Shaping an antibody against a Janthinobacterium VbhA antitoxin

How does an antibody cover a patch of greasy side chains while satisfying the polar and charged groups beside it? That is the problem posed by this largely helical site on an antitoxin VbhA family protein from Janthinobacterium. All structures and binding outcomes here are computed predictions, with no measurements behind them.

The target sequence is: MPDIQPPATTDIVSLDAARQRRHYIDLANAHPAWLEIKASWALEGIELVDDNAVDAGRMIAGDITYAQLINELRIKHSRQTLSDSVAL

The starting antibody Fv is: VH: QVHLQQSGAELLRPGTSVKMSCKASGYTFTKYGMGWTKQRPGHGLEWIGDIFPVFDVTNYNEKFKGKATLTADKSSSTAYMQFSSLTSEDSAIYYCARRPAFSIDDPGYDYWGQGTSVTVSS VL: DIILTQDELSNPVTSGESVSISCRSSKSLVLSEGYTELNWFLQRPGQSPQLLIYLASKRYSGVSDRFSGSGSGTDFTLEISRVKAEDVGVYYCQQNLDDPPTFGGGTKLEIK

Modelled complex:
């Protein structure tokens, strides 16, 4: 049996992922309250970026729940805090 | 200060529907979600679902999908819950409670309404 | 669904004493470091629930420092020091890790 070459789908999956990412960012940016939410988190010392807009867009689309969104943001925050303290 | 005023007690017949309200004041309505819970003696507290008015997004407990419908009116800062096809098992106190949207220090449901008593007569 | 189990207190509590209320989870409530998704509520007779503790140990604004929360990933304790008449009611734990959010069965506090 010949070895199966790695599928060329990496580029297709990457292109589809980029289109889906843009779609979610556009959904979030269509909500005027997104800037208000970003400003609210900035007061807590957290900058919300395009990755966070993707997550908000996923919630707006119904692809994740609010609880799932908050969990993902908390996990990202925990990783950043741990990374910042890596010099033990 | 933060206040959630729920609509008055309901006495209803089986097979009918009810729509109850939760009017918010003392905070920016669109910065918070509104959750709904059911309380019956012997069954504790059950989460029904949440609505996030800023995005008009709802999340339901699977147990209540098709039974409960959550809506909100941003202009009146009022959340609504409608129950359909009422049975005696729907006799309970129903609470609304707010929850911060998009806060990593989210305390969950930090302010509750006074409750709406629903009685479904057999 | 995550099941939260709360034990009954065996006897009414003497005013001024301390009491501990337990909550056990069928699953670890640790989401990540610093985020343990367990809340405590008090429902006084005839009233709606009131948030006391969130994220296992954080006291909500305006809540007396007589209330403290602690616990590991599945075992949690609410401690109430110098119990007062106003502390009478039912204490619920609540998890917000997984959908649906679920509540414990409640622990009734009475004062003799």

Residues are numbered sequentially along each chain. At the start, heavy CDR2 lies against target I37, M59 and I60, heavy CDR3 reaches target W41 and Y66, and light CDR1 meets the helix bearing target R74. Each candidate is made from, and compared with, the parent sequence, meaning the best design so far.

Would one expect heavy F102H with light L31F to bind less well than the parent sequence? Yes, weaker binding is predicted. In the parent, heavy F102 of CDR3 sits among target I37, W41, M59 and L69, while light L31 of CDR1 rests on target N71, R74 and I75. Histidine may be too polar for the first site, or phenylalanine too bulky for the second, but the candidate cannot be placed reliably on the target.

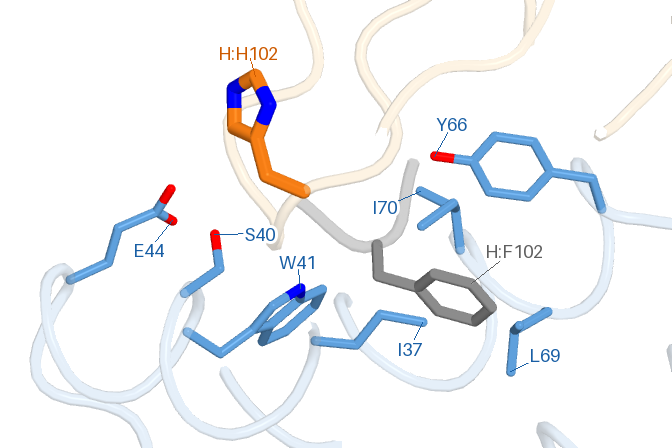
Heavy F102H is overlaid on the parent's pose near target I37, W41, Y66 and L69, with the old side chain gray, the new one orange and target residues blue. The close-ups each come from a single predicted structure, whose polar contacts are dashed; a bond that most other predictions lack is treated as absent in the text.

Does light Y35R with light L55G deserve priority among binders to make? Not particularly; predicted binding is about the same, and the parent stays. Light Y35 lies against target R74 and hydrogen-bonds to target H77, whereas arginine only grazes R74. Glycine removes the faint contact of light L55, in CDR2, with that same residue. Heavy-chain contacts rearrange around target Y66, which may compensate.

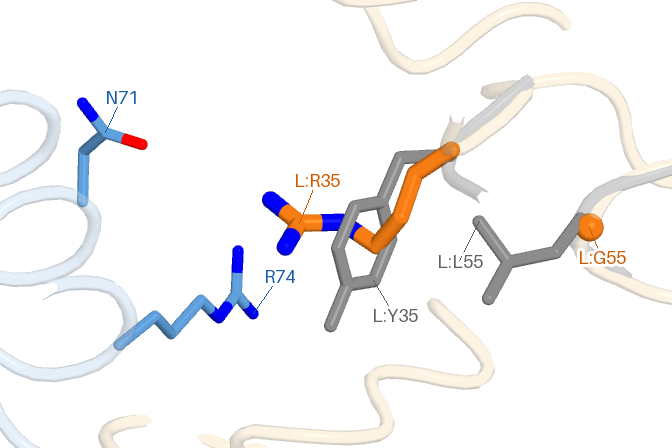
Light Y35R and L55G appear near target N71 and R74, with the parent overlaid on the new pose.

Does heavy F55T strengthen predicted binding? No, it weakens it. The CDR2 phenylalanine touches target H31, I37, M59 and I60, and the threonine candidate has no dependable bound structure. A small, polar side chain probably cannot cover this broad, mostly hydrophobic patch.

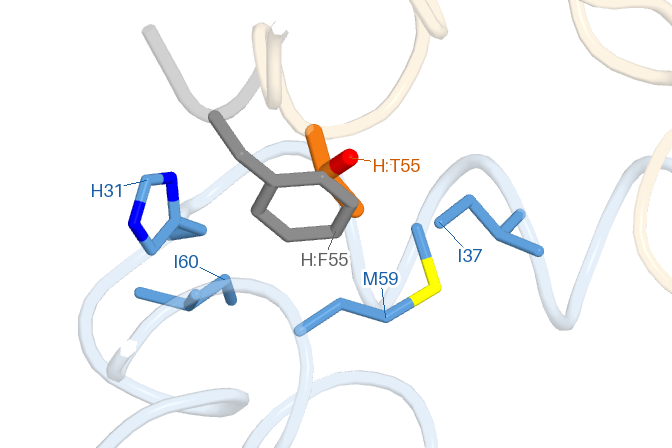
Heavy F55T is shown with target H31, I37, M59 and I60.

Should light L55K be expected to weaken binding? No, comparable binding is anticipated, and the parent is kept. A leucine that just brushes target R74 becomes a lysine, bringing like charges close. Meanwhile heavy D106 gains a salt bridge to that arginine, perhaps offsetting both the repulsion and the lost hydrogen bond from light Y35 to target H77.

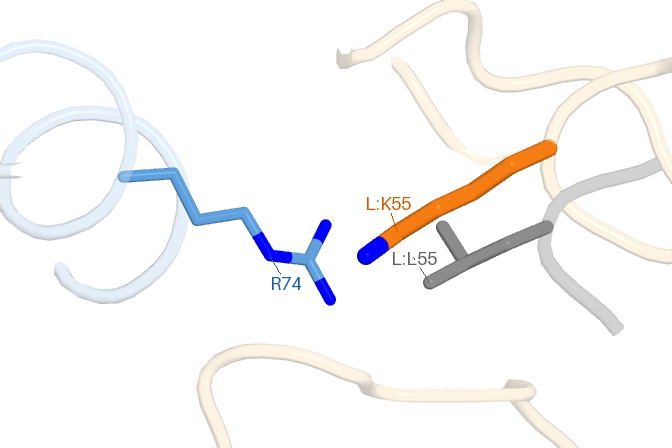
Light L55K is shown beside target R74.

Is heavy T30V with heavy N59Y worth prioritizing? Yes; predicted binding rises greatly, and this candidate becomes the parent sequence. In CDR1, heavy T30 makes no lasting contact, but valine settles against target A33 and I37. In CDR2, heavy N59 touches only target T65, while tyrosine also reaches target M59 and Y66 and hydrogen-bonds to the backbone of target I64. Heavy K31 gains a hydrogen bond to target S40 as well. Both mutations plausibly bury more hydrophobic surface, so neither can claim the gain alone.

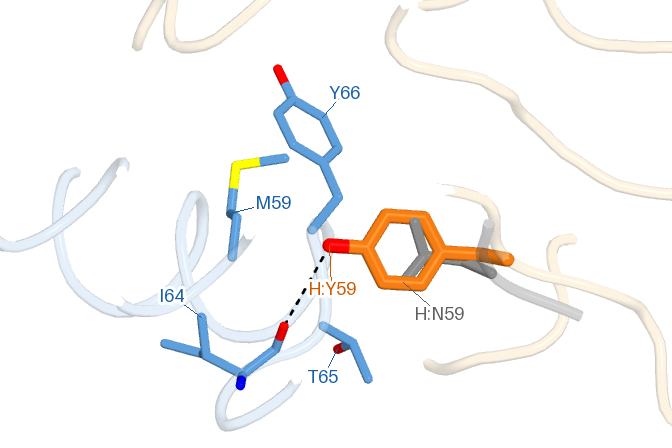
Heavy N59Y is shown with target M59, I64, T65 and Y66.

Do heavy V30D and heavy S103I together strengthen modelled binding? No, it gets weaker. Aspartate keeps the valine's contact with target I37 but loses target A33, and puts a charge against nonpolar surface. In CDR3, isoleucine reaches target W41, where serine made only glancing contacts elsewhere. Stripping water from the aspartate is a plausible cost, though the mutations are not separated.

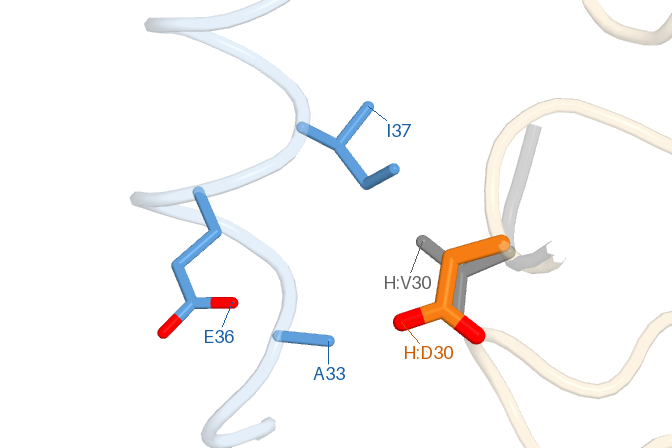
Heavy V30D is shown with target A33, E36 and I37.

Would one anticipate poorer binding from heavy R99E with light S32V? Yes, much poorer binding is predicted. In the parent, heavy R99 of CDR3 leans on target Y66, and light S32 hydrogen-bonds to target S78. The mutations reverse a charge and remove a hydroxyl. Either could matter, and no trustworthy structure emerges to distinguish them.

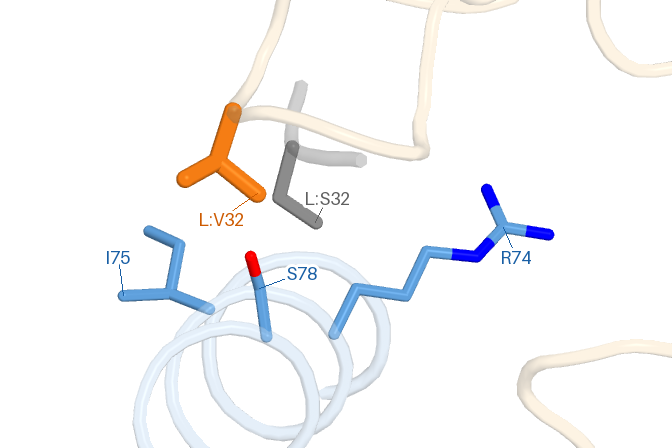
Light S32V is shown with target R74, I75 and S78.

Should light E37D be given priority? Yes; predicted binding improves, and the mutation is carried forward. Both acids at this CDR1 position form a salt bridge with target R74, so the contacts do not explain the gain. Aspartate is one methylene shorter and may hold the charge in place with less loss of flexibility.

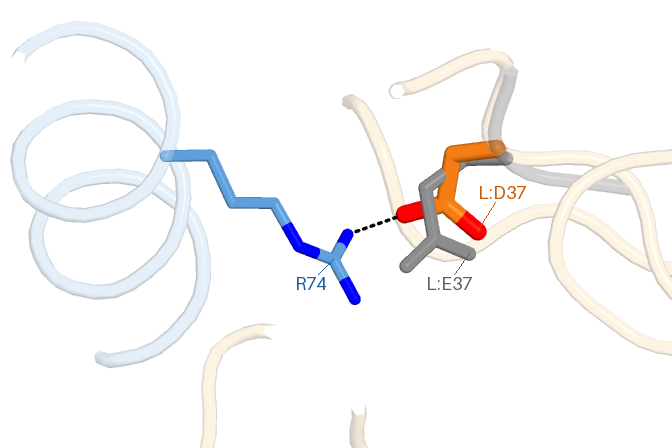
Light E37D is shown beside target R74.

Does heavy V54I with light E33Q tighten predicted binding? No, it loosens it. Heavy V54 in CDR2 touches target A33 and I37; isoleucine keeps I37, loses A33 and gains a backbone hydrogen bond to target H31. Light Q33 preserves the glutamate's backbone hydrogen bond to target S78. The added bulk may fit poorly, but the lost charge could also contribute.

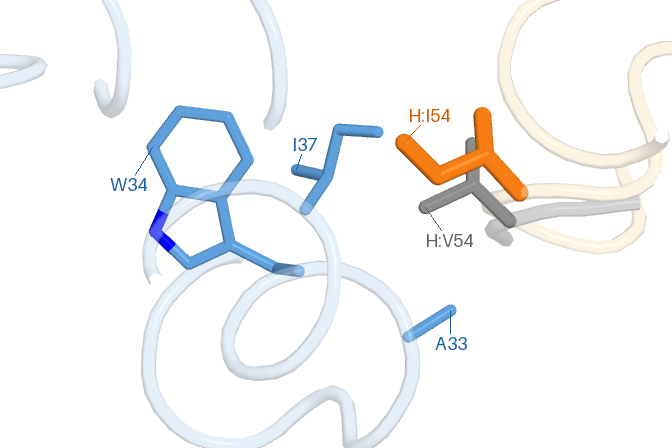
Heavy V54I is shown with target A33, W34 and I37.

Would heavy A101F with heavy D106S be expected to bind less well than the parent sequence? No, better binding is anticipated, and both CDR3 mutations join the parent. Alanine merely skims target Y66, whereas phenylalanine lies against target W34, I37 and M59. Neighbouring heavy F102 trades target M59 for W34 and W41. Heavy position 106 stays marginal as aspartate or serine. Fuller hydrophobic packing is the likelier explanation, although A101F is not tested alone.

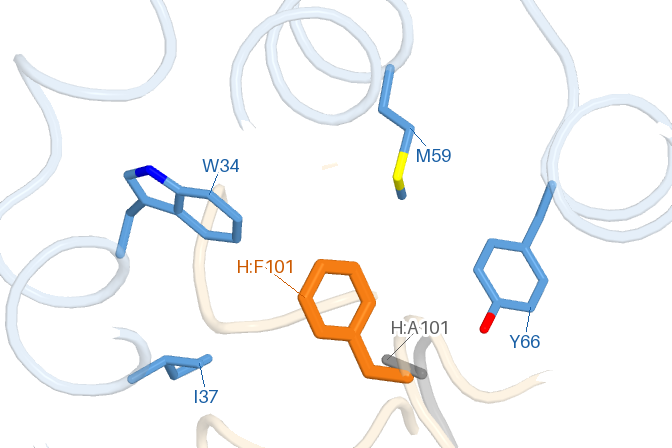
Heavy A101F is shown with target W34, I37, M59 and Y66.

Should heavy F52W with light D37F go ahead of other binders to make? No; predicted binding falls sharply. Tryptophan in heavy CDR2 keeps the phenylalanine's contacts with target M59 and Y66. Light F37 still touches target R74 but cannot form the salt bridge, and light D99 loses its hold on target T65. Depriving the arginine of its counter-charge is a likely cost, though the larger heavy-chain ring may add strain.

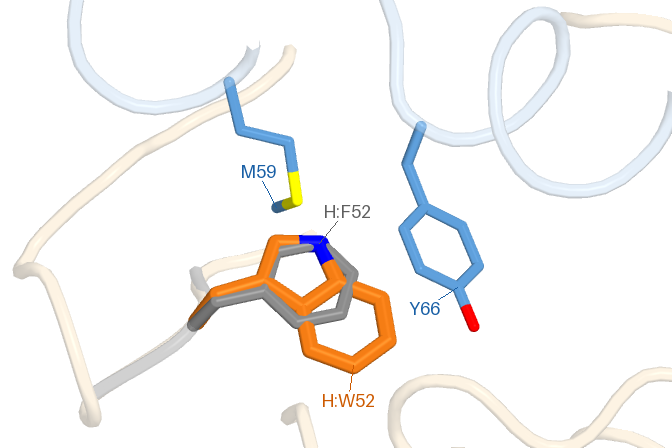
Heavy F52W is shown with target M59 and Y66.

Does heavy F55S with light D99T strengthen computed binding? No, it becomes far weaker. Heavy F55 now covers target H31, W34, A56 and I60, while serine scarcely reaches target A33. In light CDR3, threonine gives up the aspartate's hydrogen bond and packing with target T65 for a faint contact with target A67. The antibody shifts, and heavy Y59 loses its bond to target I64, suggesting that one or both original residues help seat it.

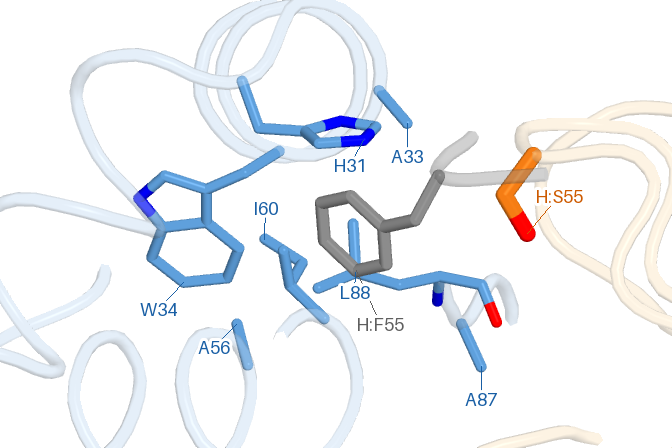
Heavy F55S is shown with target H31, A33, W34, A56 and I60.

Would one expect heavy V54F to reduce binding? Yes, a large drop is predicted. Valine fits against target A33, W34 and I37, but phenylalanine retains only I37. Nearby, heavy V30 loses target A33, and heavy K31 loses its hydrogen bond to target S40. Together with the isoleucine candidate, this suggests a tight space where extra bulk is unwelcome.

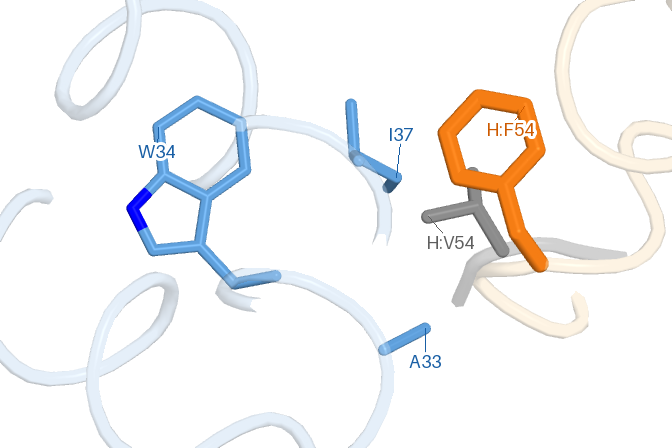
Heavy V54F is shown with target A33, W34 and I37.

Is there reason to prioritize heavy S103L? None in particular; predicted binding is essentially unchanged, so serine stays. It lightly brushes target Y66 and I70, whereas leucine rests on target W41. Heavy F102 loses its own contact with that tryptophan, so the mutation may simply exchange one hydrophobic contact for another.

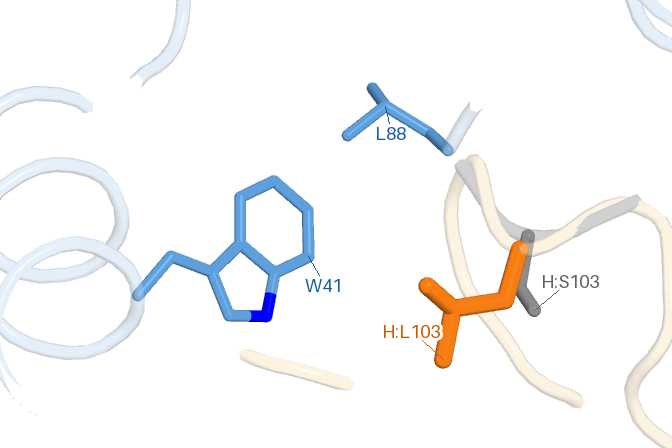
Heavy S103L is shown with target W41 and L88.

Does heavy F55Y with light L55K improve predicted binding? No, it is far weaker, with no reliable placement on the target. In the parent, heavy F55 lies against target H31, W34, A56 and I60, while light L55 hardly meets target R74. Since light L55K alone changes little in an earlier parent, suspicion falls on the tyrosine, whose hydroxyl may be costly to bury there.

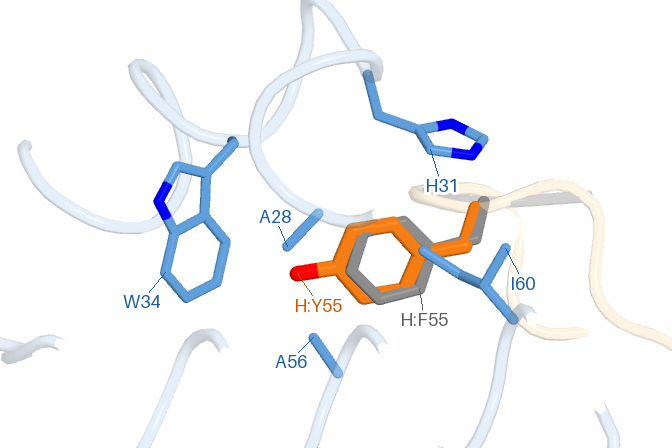
Heavy F55Y is shown with target A28, H31, W34, A56 and I60.

The best design overall carries heavy T30V, N59Y, A101F and D106S with light E37D. It has a confidently modelled interface and is predicted to bind far better than the starting antibody.

Its sequence is: VH: QVHLQQSGAELLRPGTSVKMSCKASGYTFVKYGMGWTKQRPGHGLEWIGDIFPVFDVTYYNEKFKGKATLTADKSSSTAYMQFSSLTSEDSAIYYCARRPFFSIDSPGYDYWGQGTSVTVSS VL: DIILTQDELSNPVTSGESVSISCRSSKSLVLSEGYTDLNWFLQRPGQSPQLLIYLASKRYSGVSDRFSGSGSGTDFTLEISRVKAEDVGVYYCQQNLDDPPTFGGGTKLEIK

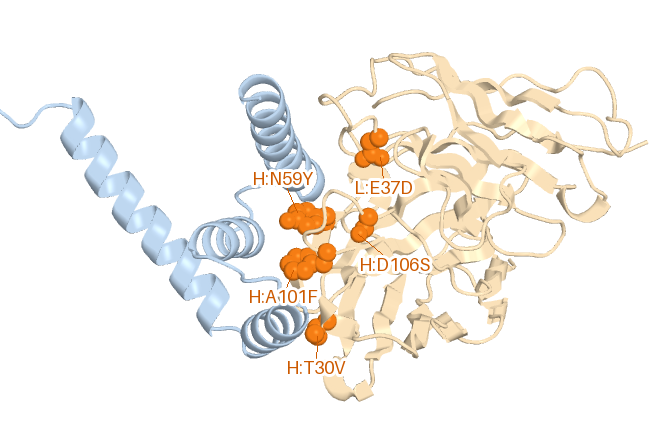
The whole final complex shows the target in pale blue and the antibody in pale orange, with side chains that differ from the start as orange spheres.

The predictions favor an aromatic heavy-chain surface over the target's hydrophobic face. Heavy F55, F101 and F102 surround target W34, while heavy F52 and Y59 meet target Y66, the tyrosine also bonding to the backbone of target I64. Beside target A33, compact nonpolar side chains are favored, namely valines at heavy 30 and 54.

Around that core, the predictions favor matched polar partners. A short acid at light 37 pairs with target R74, which is flanked by light L31, light Y35 and heavy I104. The best design also keeps heavy K31 against target S40 and E44, heavy R99 against target Y66, light S32 against target S78 and light D99 against target T65.

The predictions argue most directly against a small polar residue at heavy 55 and bulk at heavy 54. Paired mutations also caution against tyrosine at heavy 55, acids at heavy 30 or 99, histidine at heavy 102 and loss of the acid at light 37. Added hydrophobic bulk appears most useful where it reaches uncovered target surface and leaves these polar partnerships intact.